Side-chain changes in a nanobody against a YopX family protein

The target is a bacterial YopX family protein, or possibly one domain of it, and the binder is a 113-residue nanobody. Every structure and binding effect here is a computer prediction, not a measurement.

Target sequence: MNREILFRGKRVDNGEWVEGYYVDENCMNLPFDDPDTGTRYFSFVEVDDNTIGQYTGWKFCDKKCFVGDIVKSDYGIAIVKFGIYKICDNIGEFMFETIGNFIEYENGETTTPQVNYMGYFEIIGNIHDNSELGGLTNETNS

Starting nanobody: DVQLVESGGGLVQPGGSLRLSCAASESWVRWEYQAWYRQGPGEQRELVAVIYIKHLNSYADSVKGRFTISRDNAKNMVYLLMSNLRPEDTAVYYCNRWNVQPWGQGTQVTVSS

Structure prediction before any mutation:
């Protein structure tokens, strides 16, 4: 409720990332404020809807973390996702499925910043620009 | 308040298919997720599938590869296409969005020979 509802997406006309509000299937509303008057303006841009990701409300090293980001921690490289994910306790007996933003390592283990409070995450890319970092394939299939 | 009406359930043989529908009384906000849940006899309600943005669909392990969630925003409809149904899929199916009450009446799916 207190988190800003914010999305990113790649513009179809130039491939650049933009941040704003998702207002239609492949359109975003980009707000900006006139620095002199404080008047807020909006522009509509078409984005590639396969690249759209919501701001998770997480910040790592002062950078906003969006769904689709690739992050690095002491445990390795992981992908920021949204969906149904499982939470297990330390002994692996308790499984609880829930909906939300989560971080998934290559081995399928999932976590969130609230659970992994001892670790630091660094955003190192995203699955749209850096598919090789996401562990989709590497030297064998690239 | 969004009111939700589930439909499309019925009696089906194992291996059969059904498509469930969820009608909403007003526009779903495109950046909010919609989900299907189910509750079997004597069981707690469990997540089945969620659709958020066009490319962000997620499924419980028990239904992956058999169920497909989809959405028609122009009609304020969410669907659950269930294929290759098994007896353990027998349940009352509910649609909802995160943190929204009340639940609808649900639609009964019964898979038996």
């Amino acid at each position: 409720m207190n988190r800003e509802i914010l999305f990113r997406g790649k513009r179809v006309d130039n491939g650049e990332w933009v941040e704003g509000y998702y207002v239609d299937e492949n359109c975003m509303n980009l707000p900006f404020d006139d620095p002199d008057t404080g008047t807020r303006y909006f522009s509509f841009v078409e984005v590639d809807d396969n690249t759209i990701g919501q701001y998770t409300g997480w910040k790592f090293c002062d950078k906003k973390c969006f769904v689709g980001d690739i992050v690095k921690s002491d445990y390795g490289i992981a992908i920021v996702k949204f969906g149904i994910y499982k939470i297990c306790d330390n002994i692996g007996e308790f499984m609880f499925e829930t909906i939300g933003n989560f971080i998934e390592y290559e081995n399928g283990e999932t976590t969130t910043p609230q659970v992994n409070y001892m670790g630091y995450f660094e955003i190192i890319g995203n699955i749209h620009d850096n598919s090789e970092l996401g562990g989709l394939t590497n030297e064998t299939n690239s | 308040d969004v009111q939700l009406v589930e439909s499309g359930g019925g009696l089906v043989q194992p291996g059969g298919s059904l498509r469930l529908s969820c009608a909403a009384s007003e526009s779903w906000v495109r950046w909010e997720y919609q989900a299907w849940y189910r509750q079997g006899p004597g069981e707690q309600r469990e997540l089945v599938a969620v659709i958020y943005i066009k490319h962000l669909n997620s499924y419980a392990d028990s239904v992956k590869g058999r169920f497909t969630i989809s959405r028609d925003n122009a009609k304020n409809m969410v669907y659950l296409l269930m294929s290759n149904l098994r007896p353990e899929d027998t349940a009352v199916y509910y649609c909802n969005r995160w943190n929204v009450q009340p639940w609808g009446q649900g639609t009964q799916v019964t898979v038996s020979s």

The site is largely made of strands, including the target's Phe7, Tyr22, Asp24, Phe82, Gly83, Ile84 and Ile99, with helical Asp49 and Asn50 and loop residues such as Ile52, Gln54 and Val67. Numbering runs sequentially along each chain, without an antibody scheme. Each round changes the parent, meaning the best binder so far.

1. V50E and S58A alter CDR2, where Val50 rests against the target's Gly83, Ile84 and Ile99, and Ser58 touches Gly83 and hydrogen-bonds to the Ile84 backbone. Does this variant gain or lose affinity? Prediction: It loses a great deal, and no reliable pose emerges. Burying a charge or removing the hydroxyl could each be responsible.

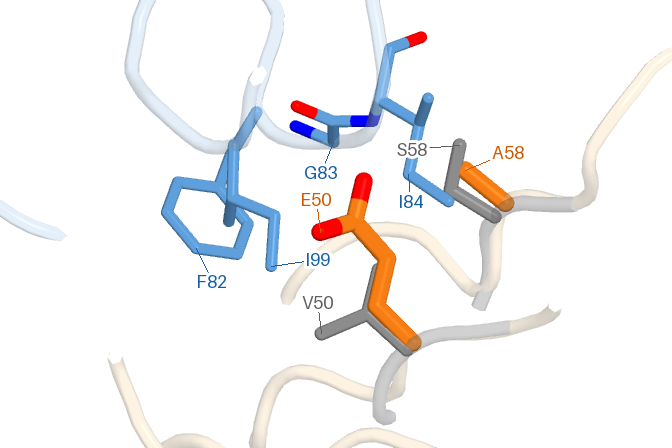
V50E and S58A overlaid on the parent's pose near Gly83, Ile84 and Ile99, with old side chains gray, new ones orange and target residues blue. In every panel, a dashed line is a polar contact in that particular model; a bond that most other predictions lack is treated as absent in the text.

2. S58D alone replaces that hydrogen-bonding serine. Is the variant a worse binder than the parent? Prediction: No, it is about equivalent, and the parent stays. Asp58 keeps the bond to the target's Ile84 backbone, which may explain the tolerance. Elsewhere, small gains accompany losses such as the salt bridge from binder Asp61 to target Lys86.

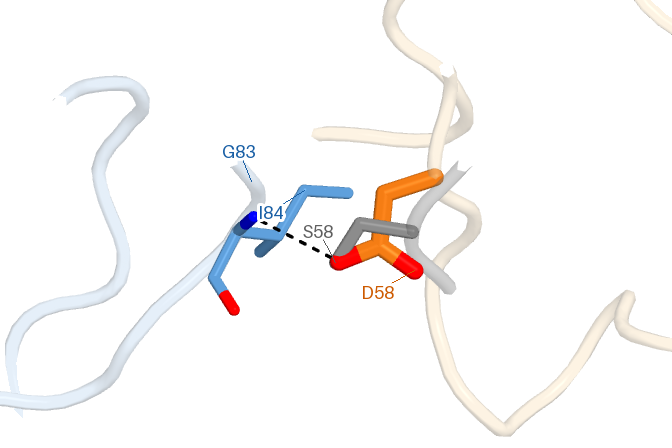
S58D beside the target's Gly83 and Ile84.

3. Tyr33 in CDR1 lies against the target's Phe82 and Ile99. If I introduce Y33P, does binding go down? Prediction: Yes, it drops sharply, with no dependable model of the complex. Proline probably cannot cover this hydrophobic pair as an aromatic ring does, and it also constrains the backbone.

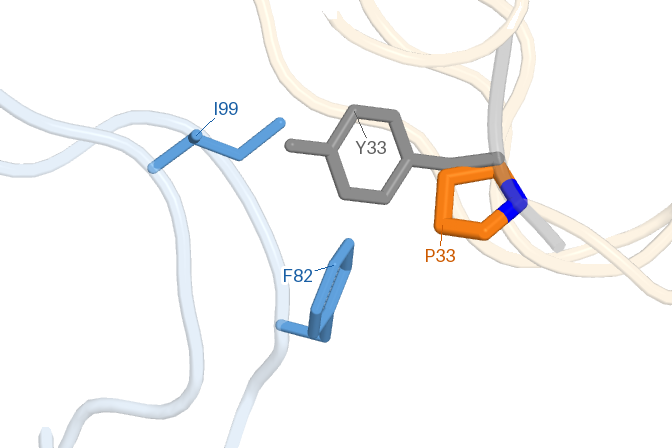
Y33P with the target's Phe82 and Ile99.

4. Trp31 in CDR1 contacts the target's Ile5 and Phe7, while Val50 meets Gly83, Ile84 and Ile99. I can only afford variants that improve binding, so does W31L with V50W qualify? Prediction: It doesn't; binding falls steeply and the pose is uncertain. Leucine may cover too little, or tryptophan may crowd position 50; the pairing leaves this open.

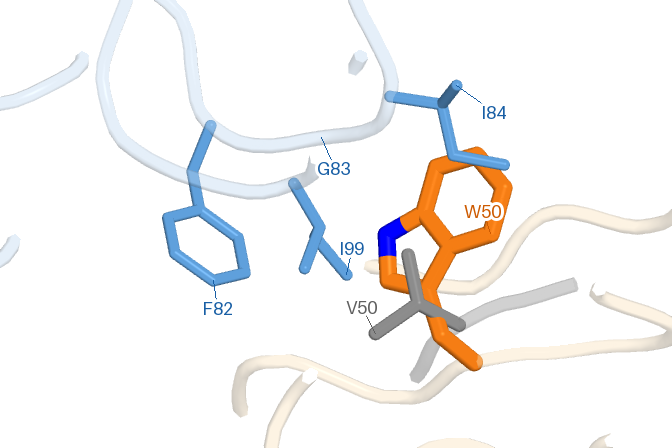
V50W among the target's Phe82, Gly83, Ile84 and Ile99.

5. Y33G removes the side chain that meets the target's Phe82 and Ile99. Tell me whether affinity rises or falls. Prediction: It falls a long way, and the binder has no convincing placement. Glycine presumably leaves the hydrophobic patch uncovered and loosens the loop.

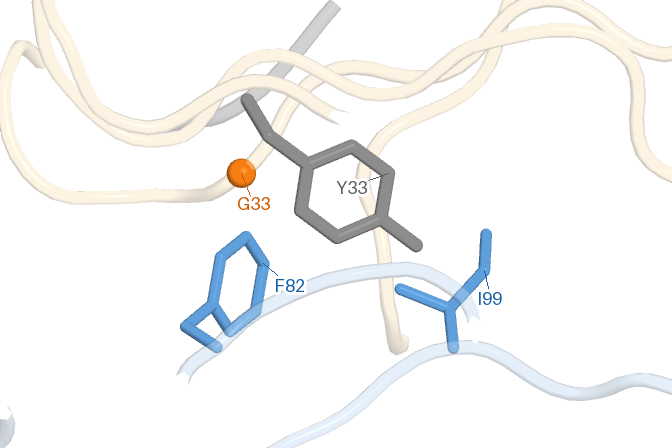
Y33G next to the target's Phe82 and Ile99.

6. Y33R puts a long, charged side chain in place of the ring on the target's Phe82 and Ile99. Is this variant worse at binding than the parent? Prediction: Yes, much worse, with no trustworthy pose. Arginine has reach, but its charge probably suits these nonpolar partners poorly.

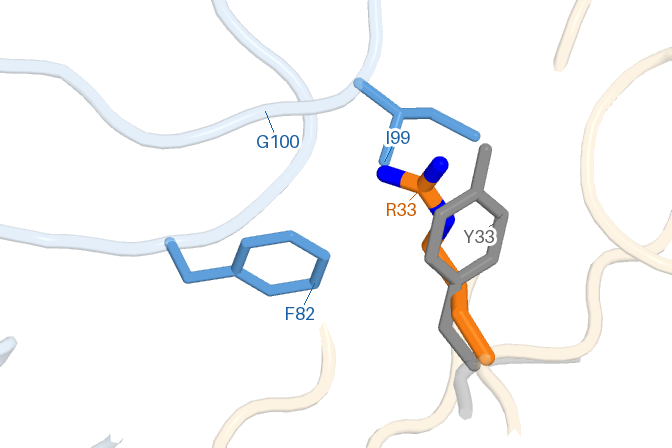
Y33R overlaid on the parent's pose near the target's Phe82, Ile99 and Gly100.

7. Tyr33 contacts the target's Phe82 and Ile99, and Ile53 in CDR2 contacts its Phe7, Tyr22 and Ile52. If I introduce Y33W and I53L together, does binding go down? Prediction: No, it goes up, and this becomes the parent. Trp33 keeps both partners, while Leu53 keeps Phe7 and Tyr22 but leaves Ile52. A broader ring or a better-fitting branch could be helping, though neither change can be credited separately.

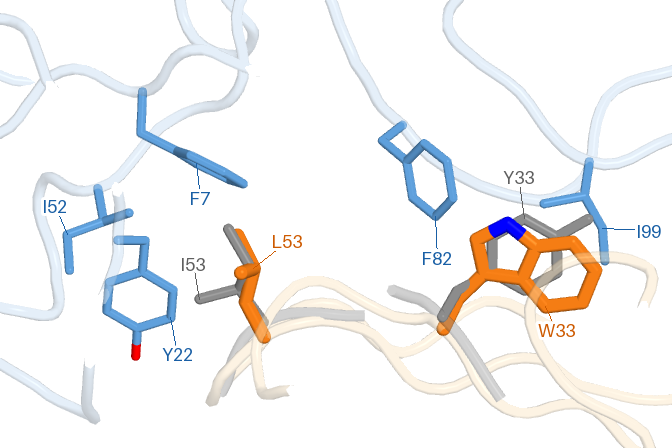
Y33W and I53L with the target's Phe7, Tyr22, Ile52, Phe82 and Ile99.

8. In this parent, His55 of CDR2 only grazes the target's Asp49 and Asn50. Does H55G earn a place in a budget reserved for better binders? Prediction: It doesn't; binding declines heavily and no clear pose remains. Such light contacts hardly explain the loss, although histidine may help hold the loop in shape.

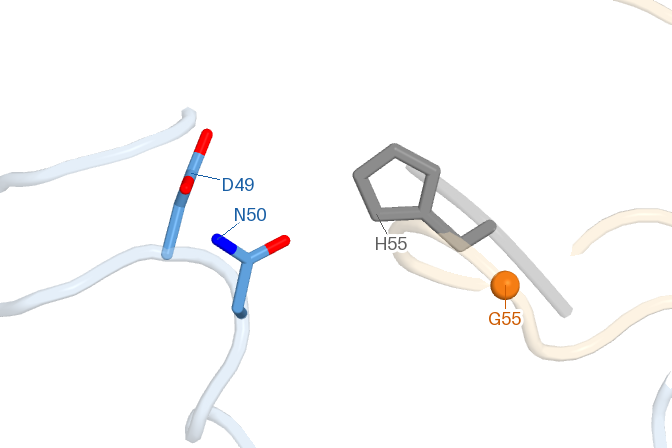
H55G near the target's Asp49 and Asn50.

9. R30N replaces a CDR1 arginine that leans on the target's Asp24 and forms a salt bridge with it. Does the variant gain or lose affinity? Prediction: It loses substantially, and its placement is unreliable. Shorter, neutral asparagine cannot form that bridge and may offer nothing in exchange, though this need not mean charge is essential.

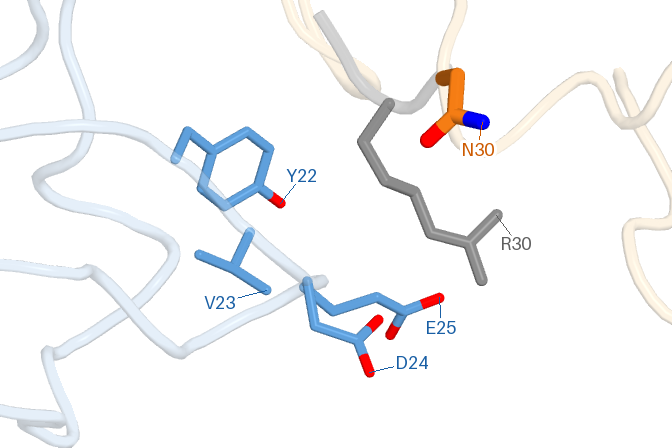
R30N overlaid on the parent's pose beside the target's Tyr22, Val23 and Asp24.

10. Y52K and Y59F both fall in CDR2. Tyr52 sits against the target's Gln54 and Phe82 and hydrogen-bonds to Gln54, while Tyr59 just brushes Ile84. Is the variant a weaker binder than the parent? Prediction: Yes, far weaker, without a credible pose. A charge beside Phe82 is a plausible cause, but Y59F cannot be excluded.

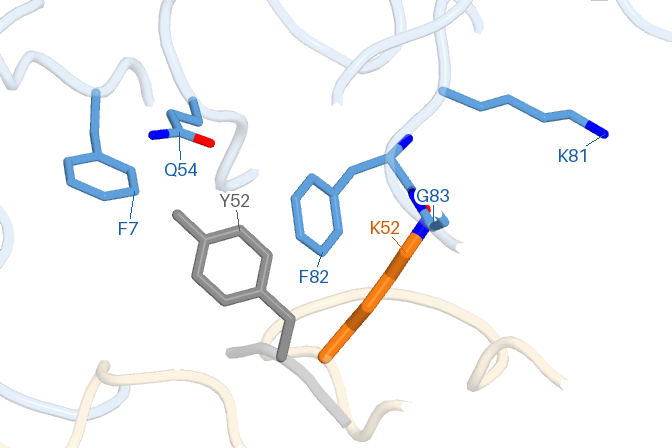
Y52K overlaid on the parent's pose near the target's Phe7, Gln54 and Phe82.

11. Trp33 covers the target's Phe82 and Ile99, and Tyr52 meets Phe82 and bonds to Gln54. If I introduce W33L and Y52L, does binding go down? Prediction: Yes, it drops severely, and the complex cannot be modelled with confidence. Two rings around Phe82 disappear at once, so this round alone cannot say which matters.

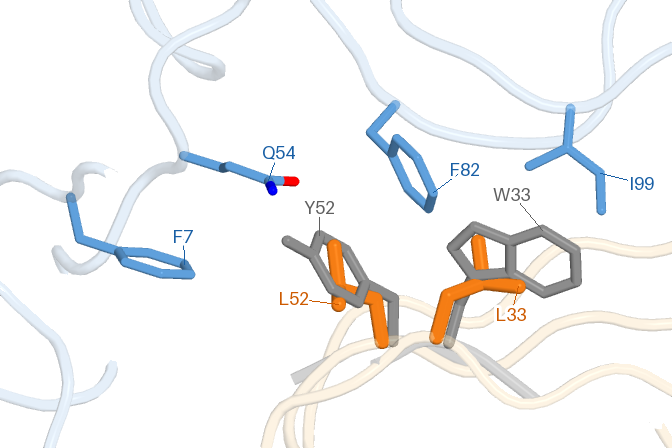
W33L and Y52L with the target's Gln54, Phe82 and Ile99.

12. Y52L alone replaces the tyrosine contacting the target's Gln54 and Phe82. With funds only for improved binders, does it qualify? Prediction: It qualifies; binding goes up, and the change is carried forward. Leu52 keeps both partners without the hydrogen bond. Binder His55 and Asn73 gain hydrogen bonds to the target's Asp49 backbone and Asp24, and binder Leu56 reaches Val67, though binder Lys54 loses its salt bridge to Glu25. A smaller nonpolar side chain may let the loop settle better. The result also points to W33L as the problem in round 11.

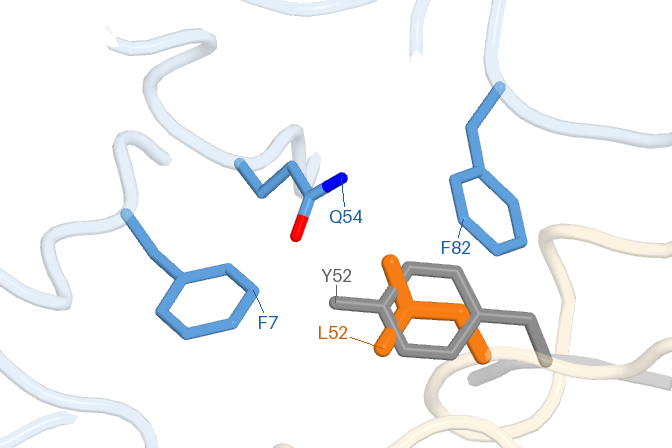
Y52L beside the target's Phe7, Gln54 and Phe82.

13. R30T replaces an arginine that now makes only glancing contact with the target's Tyr22 and Val23. Tell me whether the variant gains or loses affinity. Prediction: Neither; affinity is essentially unchanged, so Arg30 stays. Thr30 rests on Tyr22 and hydrogen-bonds to the Val23 backbone. These contacts may compensate in a way asparagine's did not, although the parents also differ.

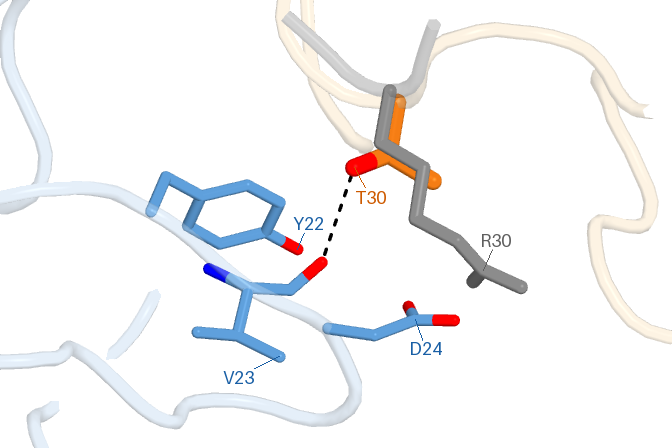
R30T with the target's Tyr22, Val23 and Asp24.

14. V50Y and S58L enlarge two CDR2 residues. Val50 nestles against the target's Phe82, Gly83, Ile84 and Ile99, and Ser58 touches Gly83 and Ile84, bonding to the latter's backbone. Does this variant bind worse than the parent? Prediction: Yes, by a wide margin, and no firm pose is found. Crowding at position 50 or the missing hydrogen bond could each account for it.

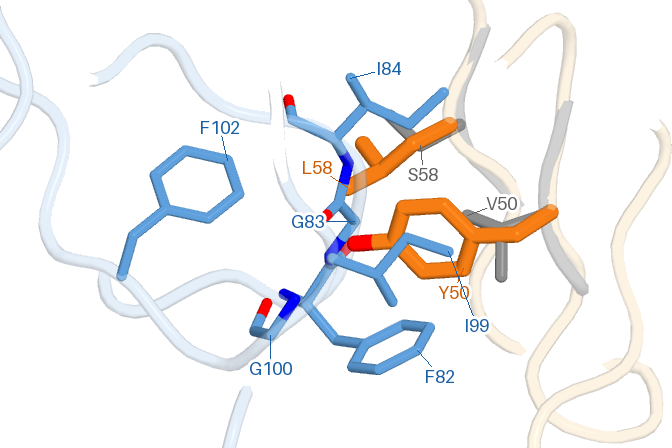
V50Y and S58L overlaid on the parent's pose near the target's Phe82, Gly83, Ile84 and Ile99.

15. Tyr59 makes only slight contact with the target's Ile84. If I introduce Y59L, does binding go down? Prediction: No, it rises, giving a new parent. Leu59 is just as marginal to Ile84, while binder Arg30 gains a hydrogen bond to the target's Val23 backbone. The local contacts do not explain the gain, which may be indirect.

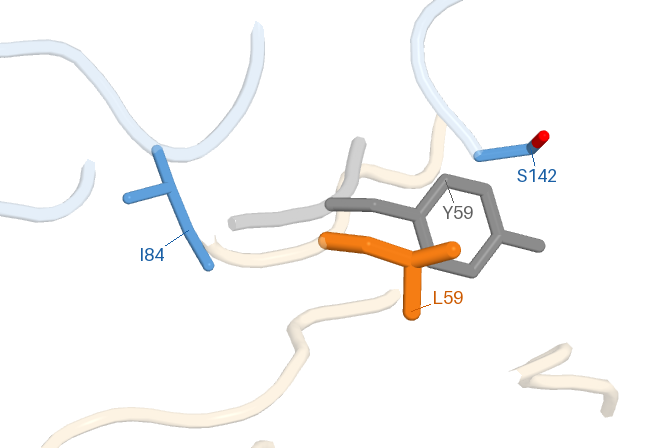
Y59L near the target's Ile84 and Ser142.

16. Leu56 in CDR2 rests on the target's Val67. If I pay only for stronger binders, does L56F qualify? Prediction: It doesn't; binding goes down sharply. Phe56 keeps Val67 and adds the target's Ile52, but binder Arg30 loses Tyr22 and its Asp24 salt bridge, and binder Trp31 loses Phe7. The bulkier ring may shift the nanobody at CDR1's expense.

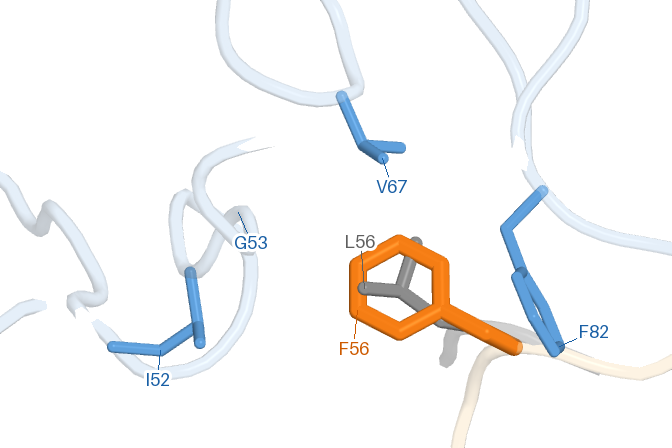
L56F with the target's Ile52, Gly53, Val67 and Phe82.

17. S58N replaces the serine that touches the target's Gly83 and Ile84 and bonds to the Ile84 backbone. Does the variant gain or lose affinity? Prediction: It loses a lot. Asn58 retains only Gly83. Similarly sized aspartate kept the backbone bond and was tolerated in an earlier parent, so losing that bond probably matters more than size.

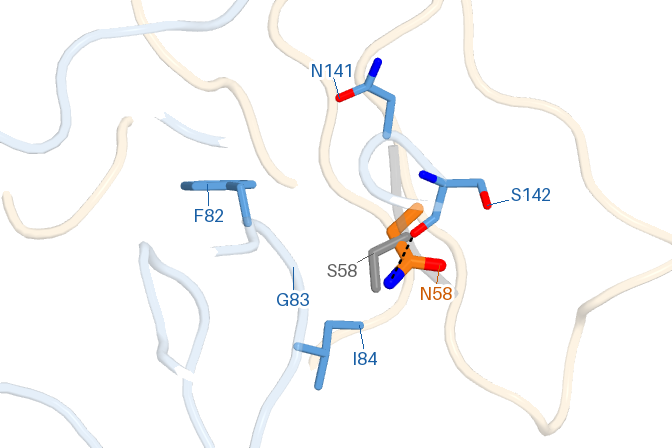
S58N beside the target's Phe82, Gly83 and Ile84.

18. His55 now hydrogen-bonds to the backbone of the target's Asp49 and Ile52 and lies against Asn50 and Ile52. Is the H55T variant worse at binding than the parent? Prediction: Yes, far worse, with no secure pose. Threonine, like glycine, probably lacks the reach and shape of the histidine ring.

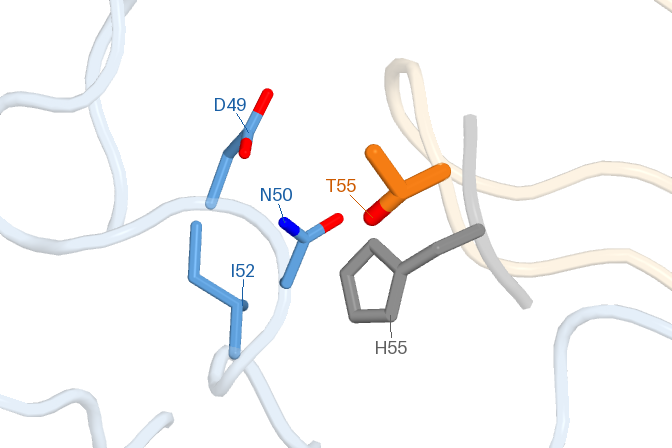
H55T near the target's Asp49, Asn50 and Ile52.

The best design overall comes from round 15 and carries Y33W, Y52L, I53L and Y59L. It is predicted to bind far better than the starting nanobody, with moderate confidence in the modelled interface.

Final nanobody: DVQLVESGGGLVQPGGSLRLSCAASESWVRWEWQAWYRQGPGEQRELVAVILLKHLNSLADSVKGRFTISRDNAKNMVYLLMSNLRPEDTAVYYCNRWNVQPWGQGTQVTVSS

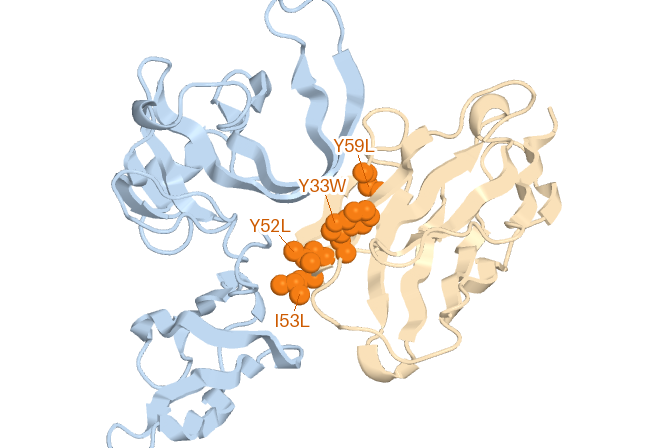
The whole final complex, with the target pale blue, the binder pale orange and side chains that differ from the start as orange spheres.

For this target, the predictions favor hydrophobic cover of its Phe82, Ile84 and Ile99: a large aromatic at binder position 33, leucine at 52, and the original valine at 50, although replacements there were only tried in pairs. Binder Trp31 and Leu53 cover the target's Phe7, and leucine is preferred to tyrosine at binder position 59 for unclear reasons.

Among polar contacts, the predictions favor binder His55 against the target's Asp49 and Ile52 backbone, serine or aspartate at 58 bonding to its Ile84 backbone, and arginine or threonine at 30 beside its Tyr22 and Val23. They argue against small, aliphatic or charged residues at binder position 33, glycine or threonine at 55, phenylalanine at 56, and asparagine at 30 or 58.